An antibody Fv against replication factor A protein 3

The starting design is an antibody Fv that sits on replication factor A protein 3 with loops from both its heavy chain (HC) and its light chain (LC). All structures here are computer models, and the effects on binding are predicted by scoring them, not measured.

Target sequence: MDAFKQPKPRVNGSMLPKHQGSIVCLLGLLKNVDPNGTSLTLTLSDGVDAQVNLQTPLDRPIEGLVEVVGQVGANPRQIKGLNLISHGQKDFDMELYDEVLKITHEFPQYYRLGASEN

Starting design: VH: QVQLVQSGAEVKKPGSSVKVSCKASGYTKKNYDISWVRQAPGQGLEYLGYIGVYYKGTNYNDKFKGRVTITADKSTSTAYMELSSLRSEDTAVYYCARDLEDSGIWSLEVWGQGTMVTVSS VL: DVVMTQSPLSLPVTLGQPASISCRSSQSVKDFNGNNYLYWFQQRPGQSPRRLIYKASNRDSGVPDRFSGSGSGTDFTLKISRVEAEDVGVYYCMQNANWPLTFGQGTKLEIK

This is the structural model for those sequences.
Amino acid sequence: MDAFKQPKPRVNGSMLPKHQGSIVCLLGLLKNVDPNGTSLTLTLSDGVDAQVNLQTPLDRPIEGLVEVVGQVGANPRQIKGLNLISHGQKDFDMELYDEVLKITHEFPQYYRLGASEN
Amino acid sequence: QVQLVQSGAEVKKPGSSVKVSCKASGYTKKNYDISWVRQAPGQGLEYLGYIGVYYKGTNYNDKFKGRVTITADKSTSTAYMELSSLRSEDTAVYYCARDLEDSGIWSLEVWGQGTMVTVSS
Amino acid sequence: DVVMTQSPLSLPVTLGQPASISCRSSQSVKDFNGNNYLYWFQQRPGQSPRRLIYKASNRDSGVPDRFSGSGSGTDFTLKISRVEAEDVGVYYCMQNANWPLTFGQGTKLEIK
């Protein structure tokens, strides 16, 4: 249950190459789901598309805002989905969220990325 | 309909640099990636890297890291590829390419017309 | 880097006859769900490449149904059921399962 030991860093698409092979948390808008429900495309907070490959096919339609914990693949735009939460159609300020992500990664001395607090 | 229009052919001396442009038109998507691929005369295709035009993040094929720089100007919808320390083996047609909104990620659906770069002494 | 190996490199074909092009990757381009990240491109003389097939077997819009792709894992095939004069050119396979994207050497299809 390694995904639950520590908070995973939240990243946008431009940060993905620096996290190749690592587990990250992605928040994006659903763009497409393949016909078998095993792969989906998310538009991340900076407008970058990422493909999320699911270990278990979706059992019902999803839409809107989606959160994925996943491992960044050998192609950093391909994500192995470990956990998925559908938030549905929400009015969410993705642009503000992206600005927060940029700040937290630019100033890691003030923010603990991917670490738990006791 | 999306089109990619590249700058014209260039002739360069060894040791110099070249900068090729790629202007996108006819698209409605605010952000997109532009990939660069080259083809030496009579040879196959070789991937160089990409840039996201809006956020300007890049990734390069390690073979060209240190010599290739990819940039973009989102206000003009134009990407640029600069290759430095040119050698005769860099003589090639340089292509830009991208995906459309409904196509697969990094599957290179739309291609520019190509830019011939000739490196000779 | 994943090495993509095509065969044959030169393919002379009589008009109306079938053609078959093989592509082999140095490691699997298949994910845990069975998706094959393998693509086929056609480059007609003097033109830019054109994508024909995505994810091994899916024909792009506007591509004639005489073109078909098949295969899985490391072994893939592009078939043309009846070669027409407009099919002359070089065909490339490509993978995007691993960074960087890599292409096969190309197969030059010619009319005998």

Numbering is sequential along each chain, and antibody residues carry an HC or LC prefix. Target Arg77 forms a salt bridge with HC Asp33 and rests against HC Tyr50 and HC Trp106. The first LC loop lies over the target strand bearing Gln51 and Asn53, while the third meets the target loop from Ala74 to Pro76. Each mutant is compared with the reference, the best design so far.

The first mutant has leucine in place of HC Trp106, which lies against target Asn75 and Arg77. Predicted affinity rises, and this becomes the reference. The leucine only grazes Arg77, and HC Ile105 leaves target Asp49 and Ala50, but HC Asp102 gains a salt bridge to target Lys31 and HC Ser103 a backbone hydrogen bond to target Thr41. Removing the bulky ring probably lets the loop resettle.

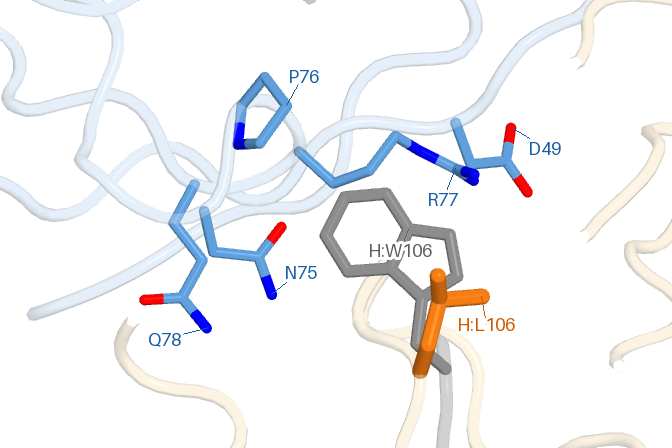
Leucine (orange) in place of HC Trp106 (gray), with target residues, including Asn75 and Arg77, in blue. Each close-up shows one of several predicted models, with close polar atoms joined by dashes; some don't hold up in repeat predictions, and the text doesn't count them.

One pairing puts tyrosine in place of HC Lys29, which has no lasting target contact, and glutamate in place of LC Asn98, which touches target Ala74. It is inferior by the score. No reliable binding mode emerges, so contacts cannot show which substitution is responsible.

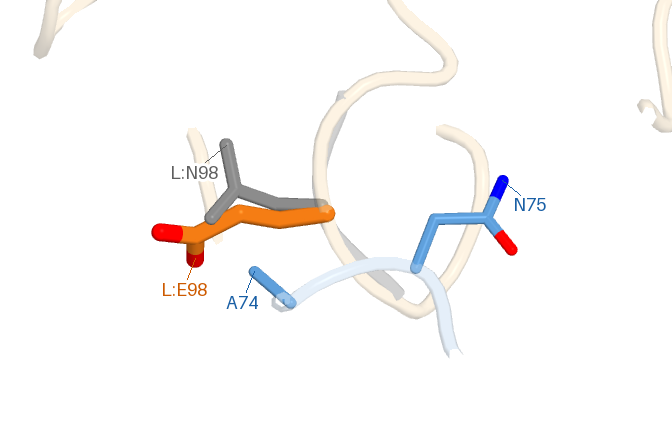
Glutamate in place of LC Asn98, overlaid on the reference pose near target Ala74 and Asn75.

Phenylalanine in place of LC Tyr37 alters a residue that hydrogen-bonds to target Gln51 and Asn53 and leans on Gln78. Predicted affinity falls steeply, and the Fv cannot be placed with confidence. Since only a hydroxyl is removed, its hydrogen bonds to the target's amides are probably important.

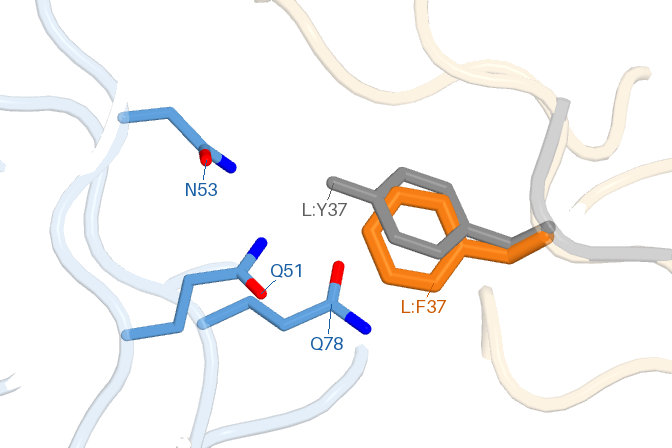
Phenylalanine in place of LC Tyr37, overlaid on the reference pose beside target Gln51, Asn53 and Gln78.

Another mutant has phenylalanine in place of HC Tyr55, which covers target Asp46 and Gly47, and isoleucine in place of HC Ser103, whose backbone bonds to target Thr41. The pair is predicted to destabilize the complex. Phenylalanine keeps the ring's contacts, but isoleucine loses hold of the target, although HC Ile105 returns to Asp49 and Ala50. The lost hydrogen bond is a plausible cause, though the substitutions are not separated.

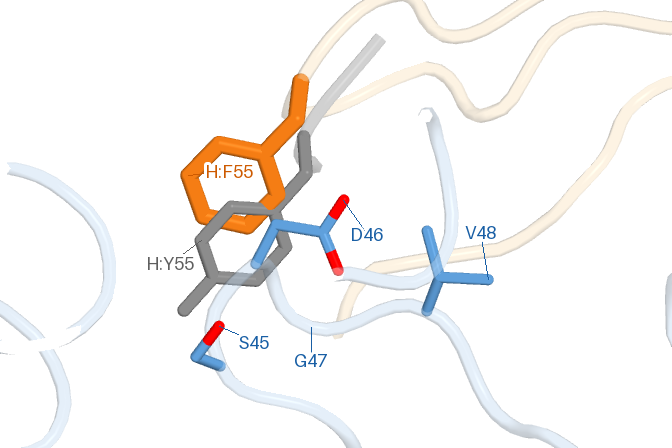
Phenylalanine in place of HC Tyr55, beside target Asp46 and Gly47.

Phenylalanine in place of HC Tyr55 is next combined with valine in place of HC Ile105, which contacts target Gln51. The result is far inferior by the score and has no dependable pose. The shorter valine may pack less well, but its share of the loss is unknown.

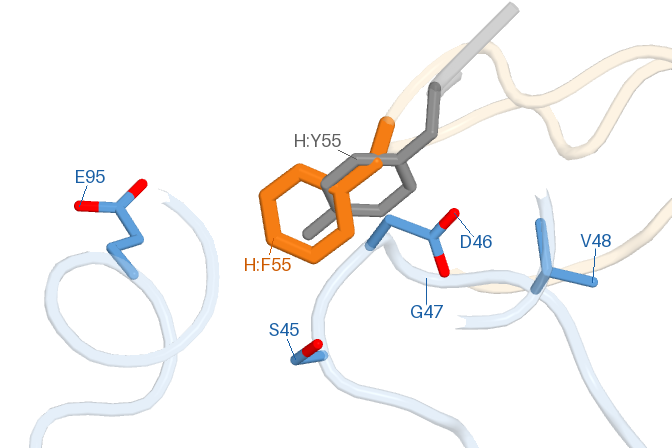
Phenylalanine in place of HC Tyr55, with target Ser45 to Val48 and Glu95.

Lysine in place of HC Gly57 adds a long, charged side chain at a position that just brushes target Ser14. This is predicted to destabilize the complex greatly, and the modelled orientation is uncertain. Space may be tight, or the loop may need glycine's backbone freedom.

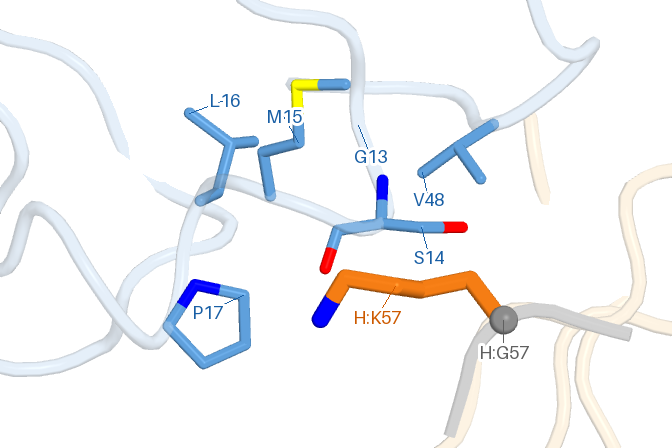
Lysine in place of HC Gly57, overlaid on the reference pose near target Gly13 to Pro17 and Val48.

Tyrosine in place of HC Asp33 comes together with lysine in place of LC Tyr37. The aspartate pairs with target Arg77, and the original tyrosine bonds to target Gln51 and Asn53. Predicted affinity falls sharply, leaving no trustworthy pose. Disrupting either polar contact could account for this.

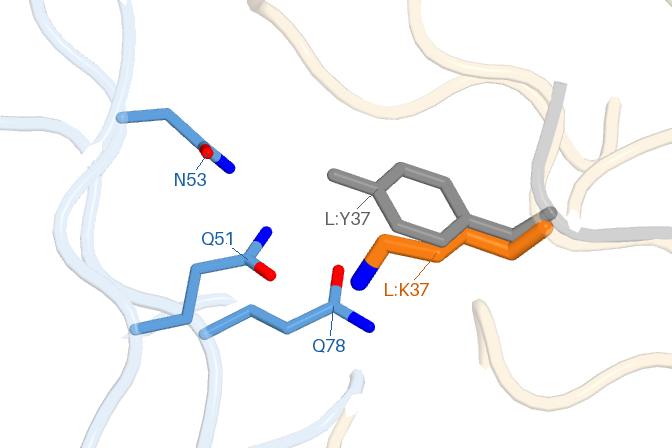
Lysine in place of LC Tyr37, overlaid on the reference pose with target Gln51, Asn53 and Gln78.

Lysine in place of LC Leu101 changes a residue in only marginal contact with target Asn75. By the score the mutant is far inferior. Its placement is unresolved, and so slight a contact does not explain the loss. The leucine may instead support packing between the antibody chains, where a charge would be costly.

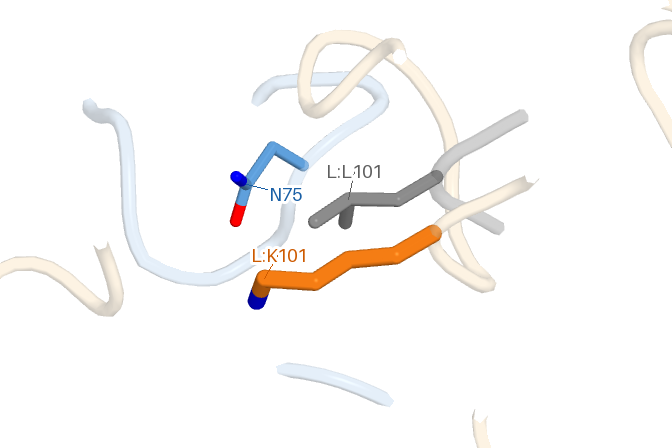
Lysine in place of LC Leu101, near target Asn75.

The next mutant carries serine in place of HC Asn31, which hydrogen-bonds to the backbone of target Gly47, and phenylalanine in place of HC Tyr50, which flanks target Arg77. A large fall in predicted affinity follows, with no convincing pose. Serine may be too short for the bond, or the tyrosine hydroxyl may matter.

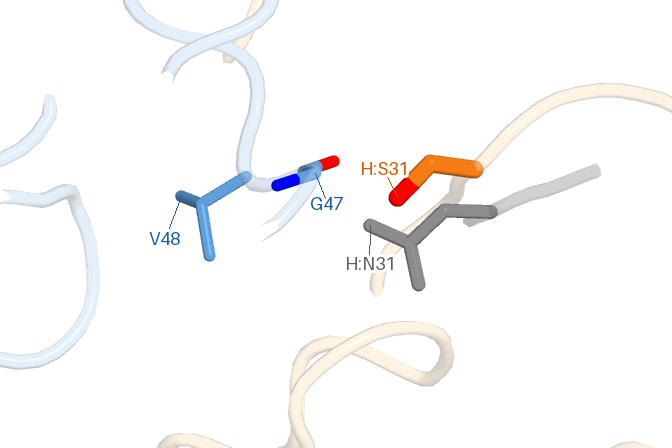
Serine in place of HC Asn31, overlaid on the reference pose near target Gly47 and Val48.

Methionine in place of LC Phe32 replaces a ring lying across target Asn53, Leu54, Gln55 and Lys80. The substitution is predicted to destabilize the complex. The Fv shifts, methionine finds no consistent partner, and LC Asn33 loses its hydrogen bond to the backbone of target Leu54. A flat, rigid ring seems to seat this loop better than a flexible chain.

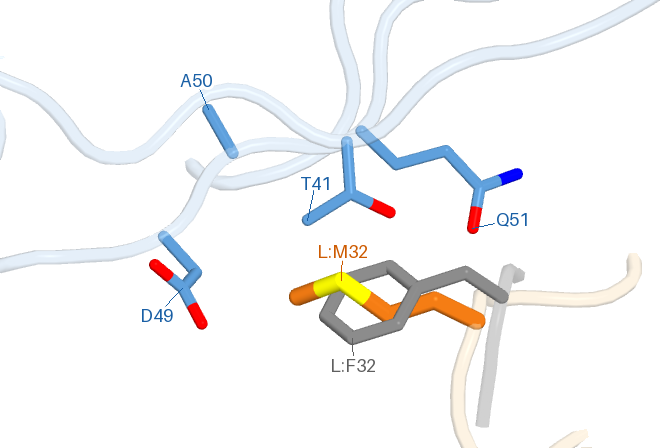
Methionine in place of LC Phe32, with the reference overlaid on the mutant pose and target Thr41 and Asp49 to Gln51 drawn.

Glycine in place of HC Tyr55 removes the side chain resting on target Asp46 and Gly47. The mutant is superior by the score and becomes the reference. Glycine hardly reaches those residues, but HC Gly57 now makes a backbone-to-backbone hydrogen bond with Asp46. The HC Thr58 backbone also bonds to target Ser14, and HC Asp102 touches target Asn32. The ring may have held the loop away from the surface.

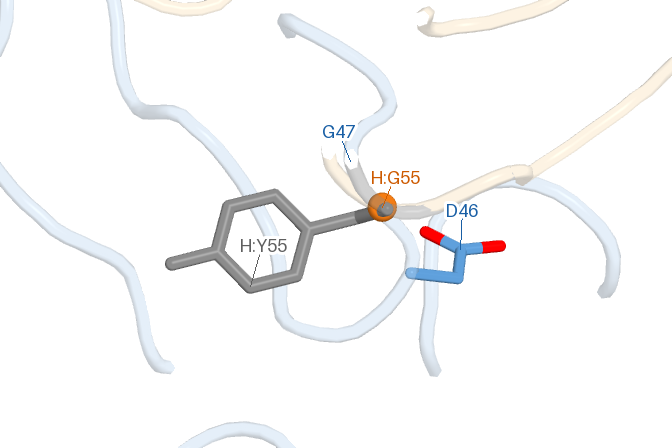
Glycine in place of HC Tyr55, with the reference overlaid on the mutant pose near target Asp46 and Gly47.

Histidine in place of HC Asp33 removes a charge that pairs with target Arg77 but also lies near the like charge of target Asp49. Predicted affinity falls a long way. The Fv adopts a different pose, with histidine skimming target Pro17 and Gln20. The salt bridge appears to outweigh any repulsion, in keeping with the mutant that had tyrosine here.

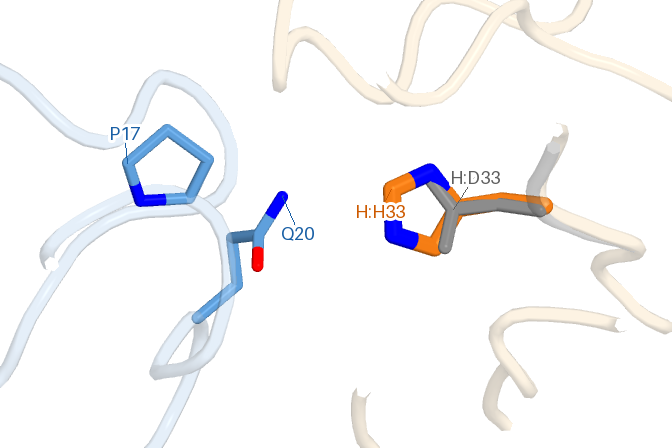
Histidine in place of HC Asp33, with the reference overlaid on the mutant pose near target Pro17 and Gln20.

Alanine in place of HC Gly52, which lightly contacts target Gly47, is paired with proline in place of HC Gly104, whose backbone bonds to target Arg77. Together they are predicted to stabilize the complex greatly, and both enter the reference. Alanine fits against Gly47 and Val48, while proline keeps the bond and nestles against target Thr41, Asp49, Ala50 and Gln51. HC Tyr50 gains a hydrogen bond to Arg77, and HC Asn59 one to the backbone of target Gly13. HC Asp33 no longer lies close to Asp49, though a bond from HC Asn31 to target Lys31 and the contact with target Asn32 are lost. Both substitutions may fill gaps and stiffen their loops, but neither can be credited alone.

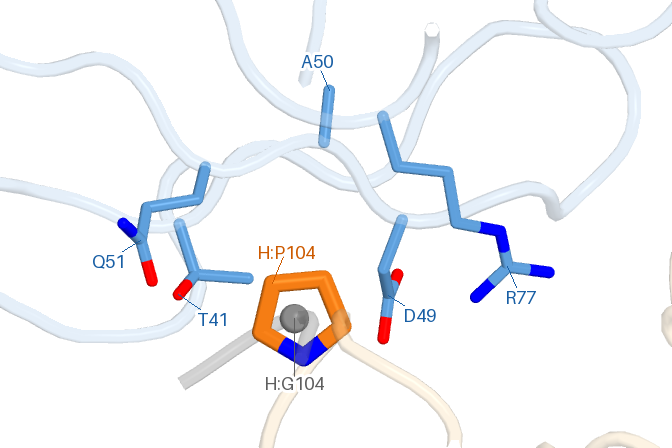
Proline in place of HC Gly104, among target Thr41, Asp49, Ala50, Gln51 and Arg77.

Valine in place of LC Asn98 changes a neighbor of target Ala74. Predicted affinity is essentially unchanged, and the reference keeps asparagine. Valine makes the same contact, which suggests that the amide is dispensable.

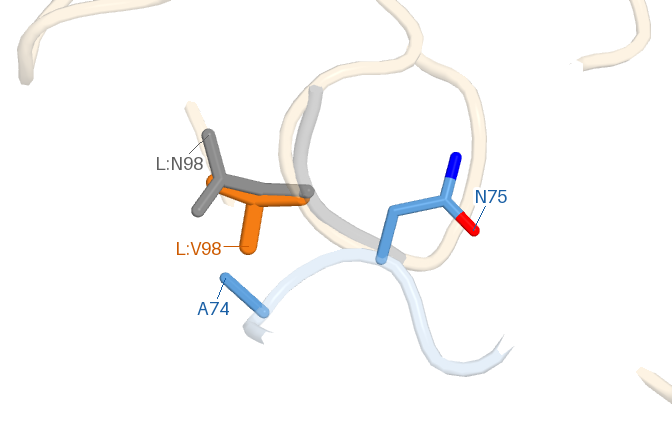
Valine in place of LC Asn98, beside target Ala74 and Asn75.

Glutamate in place of HC Asp102, which pairs with target Lys31 close to target Asp49, accompanies tyrosine in place of LC Asn98, next to target Ala74. This combination is inferior by the score. Both new residues touch the same partners, Lys31 and Ala74, but the salt bridge disappears. The longer acid may misplace its charge, although the tyrosine could also contribute.

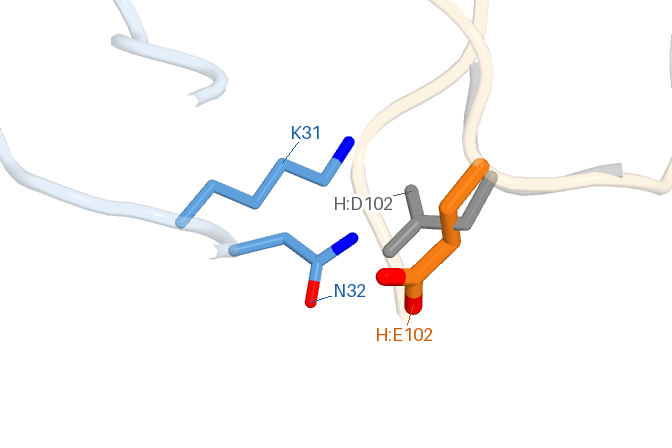
Glutamate in place of HC Asp102, beside target Lys31 and Asn32.

Leucine in place of HC Pro104 is combined with isoleucine in place of LC Asn98. The proline occupies the patch around target Ala50 and bonds to Arg77, and the asparagine touches target Ala74. The pair is predicted to destabilize the complex severely. In a shifted pose, leucine has no stable contact and isoleucine only grazes target Gln20 and Ala74. HC Asn31 and HC Asn59 lose their bonds to the target backbone, though LC Phe32 regains target Lys80. Since valine is tolerated at LC position 98, losing the proline is the likelier, but unproven, cause.

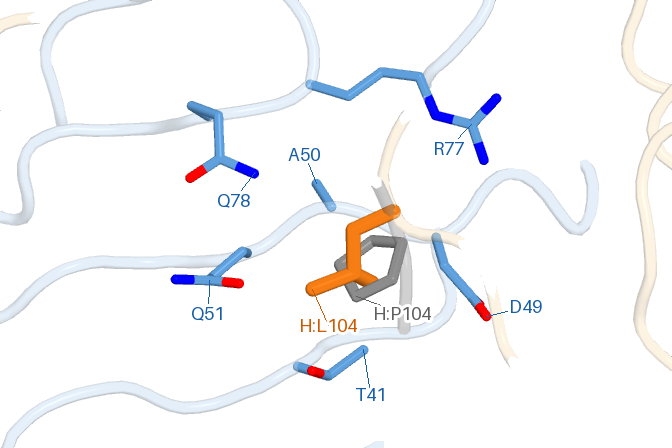
Leucine in place of HC Pro104, with target Thr41, Asp49 to Gln51, Arg77 and Gln78.

The best design of the series has alanine in place of HC Gly52, glycine in place of HC Tyr55, proline in place of HC Gly104 and leucine in place of HC Trp106. It is far superior to the start by the score, and its interface is modelled with confidence.

Best design: VH: QVQLVQSGAEVKKPGSSVKVSCKASGYTKKNYDISWVRQAPGQGLEYLGYIAVYGKGTNYNDKFKGRVTITADKSTSTAYMELSSLRSEDTAVYYCARDLEDSPILSLEVWGQGTMVTVSS VL: DVVMTQSPLSLPVTLGQPASISCRSSQSVKDFNGNNYLYWFQQRPGQSPRRLIYKASNRDSGVPDRFSGSGSGTDFTLKISRVEAEDVGVYYCMQNANWPLTFGQGTKLEIK

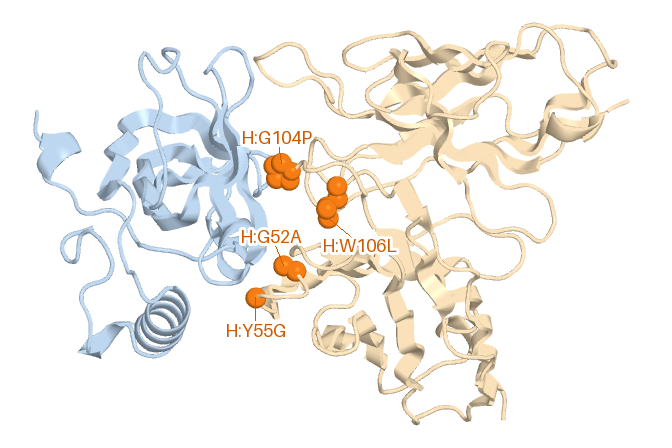
The whole complex, with the target pale blue, the Fv pale orange and side chains that differ from the start as orange spheres.

The predictions favor a binder that surrounds target Arg77 with the acid of HC Asp33, the ring and hydroxyl of HC Tyr50, the backbone of HC Pro104 and the moderate bulk of HC Leu106. They favor compact residues at HC positions 52, 55 and 57, near target Asp46 to Val48, and apparently proline at HC position 104 and a short acid at HC position 102, opposite target Lys31. On the light chain they favor the ring of LC Phe32 against target Asn53 and the hydroxyl of LC Tyr37, which bonds to target Gln78 in the best design, while LC position 98 accepts asparagine or valine. They argue against giving up the Arg77 salt bridge, placing lysine at HC position 57 or LC position 101, and keeping large rings at HC positions 55 and 106, where smaller residues seem to let their neighbors reach the target.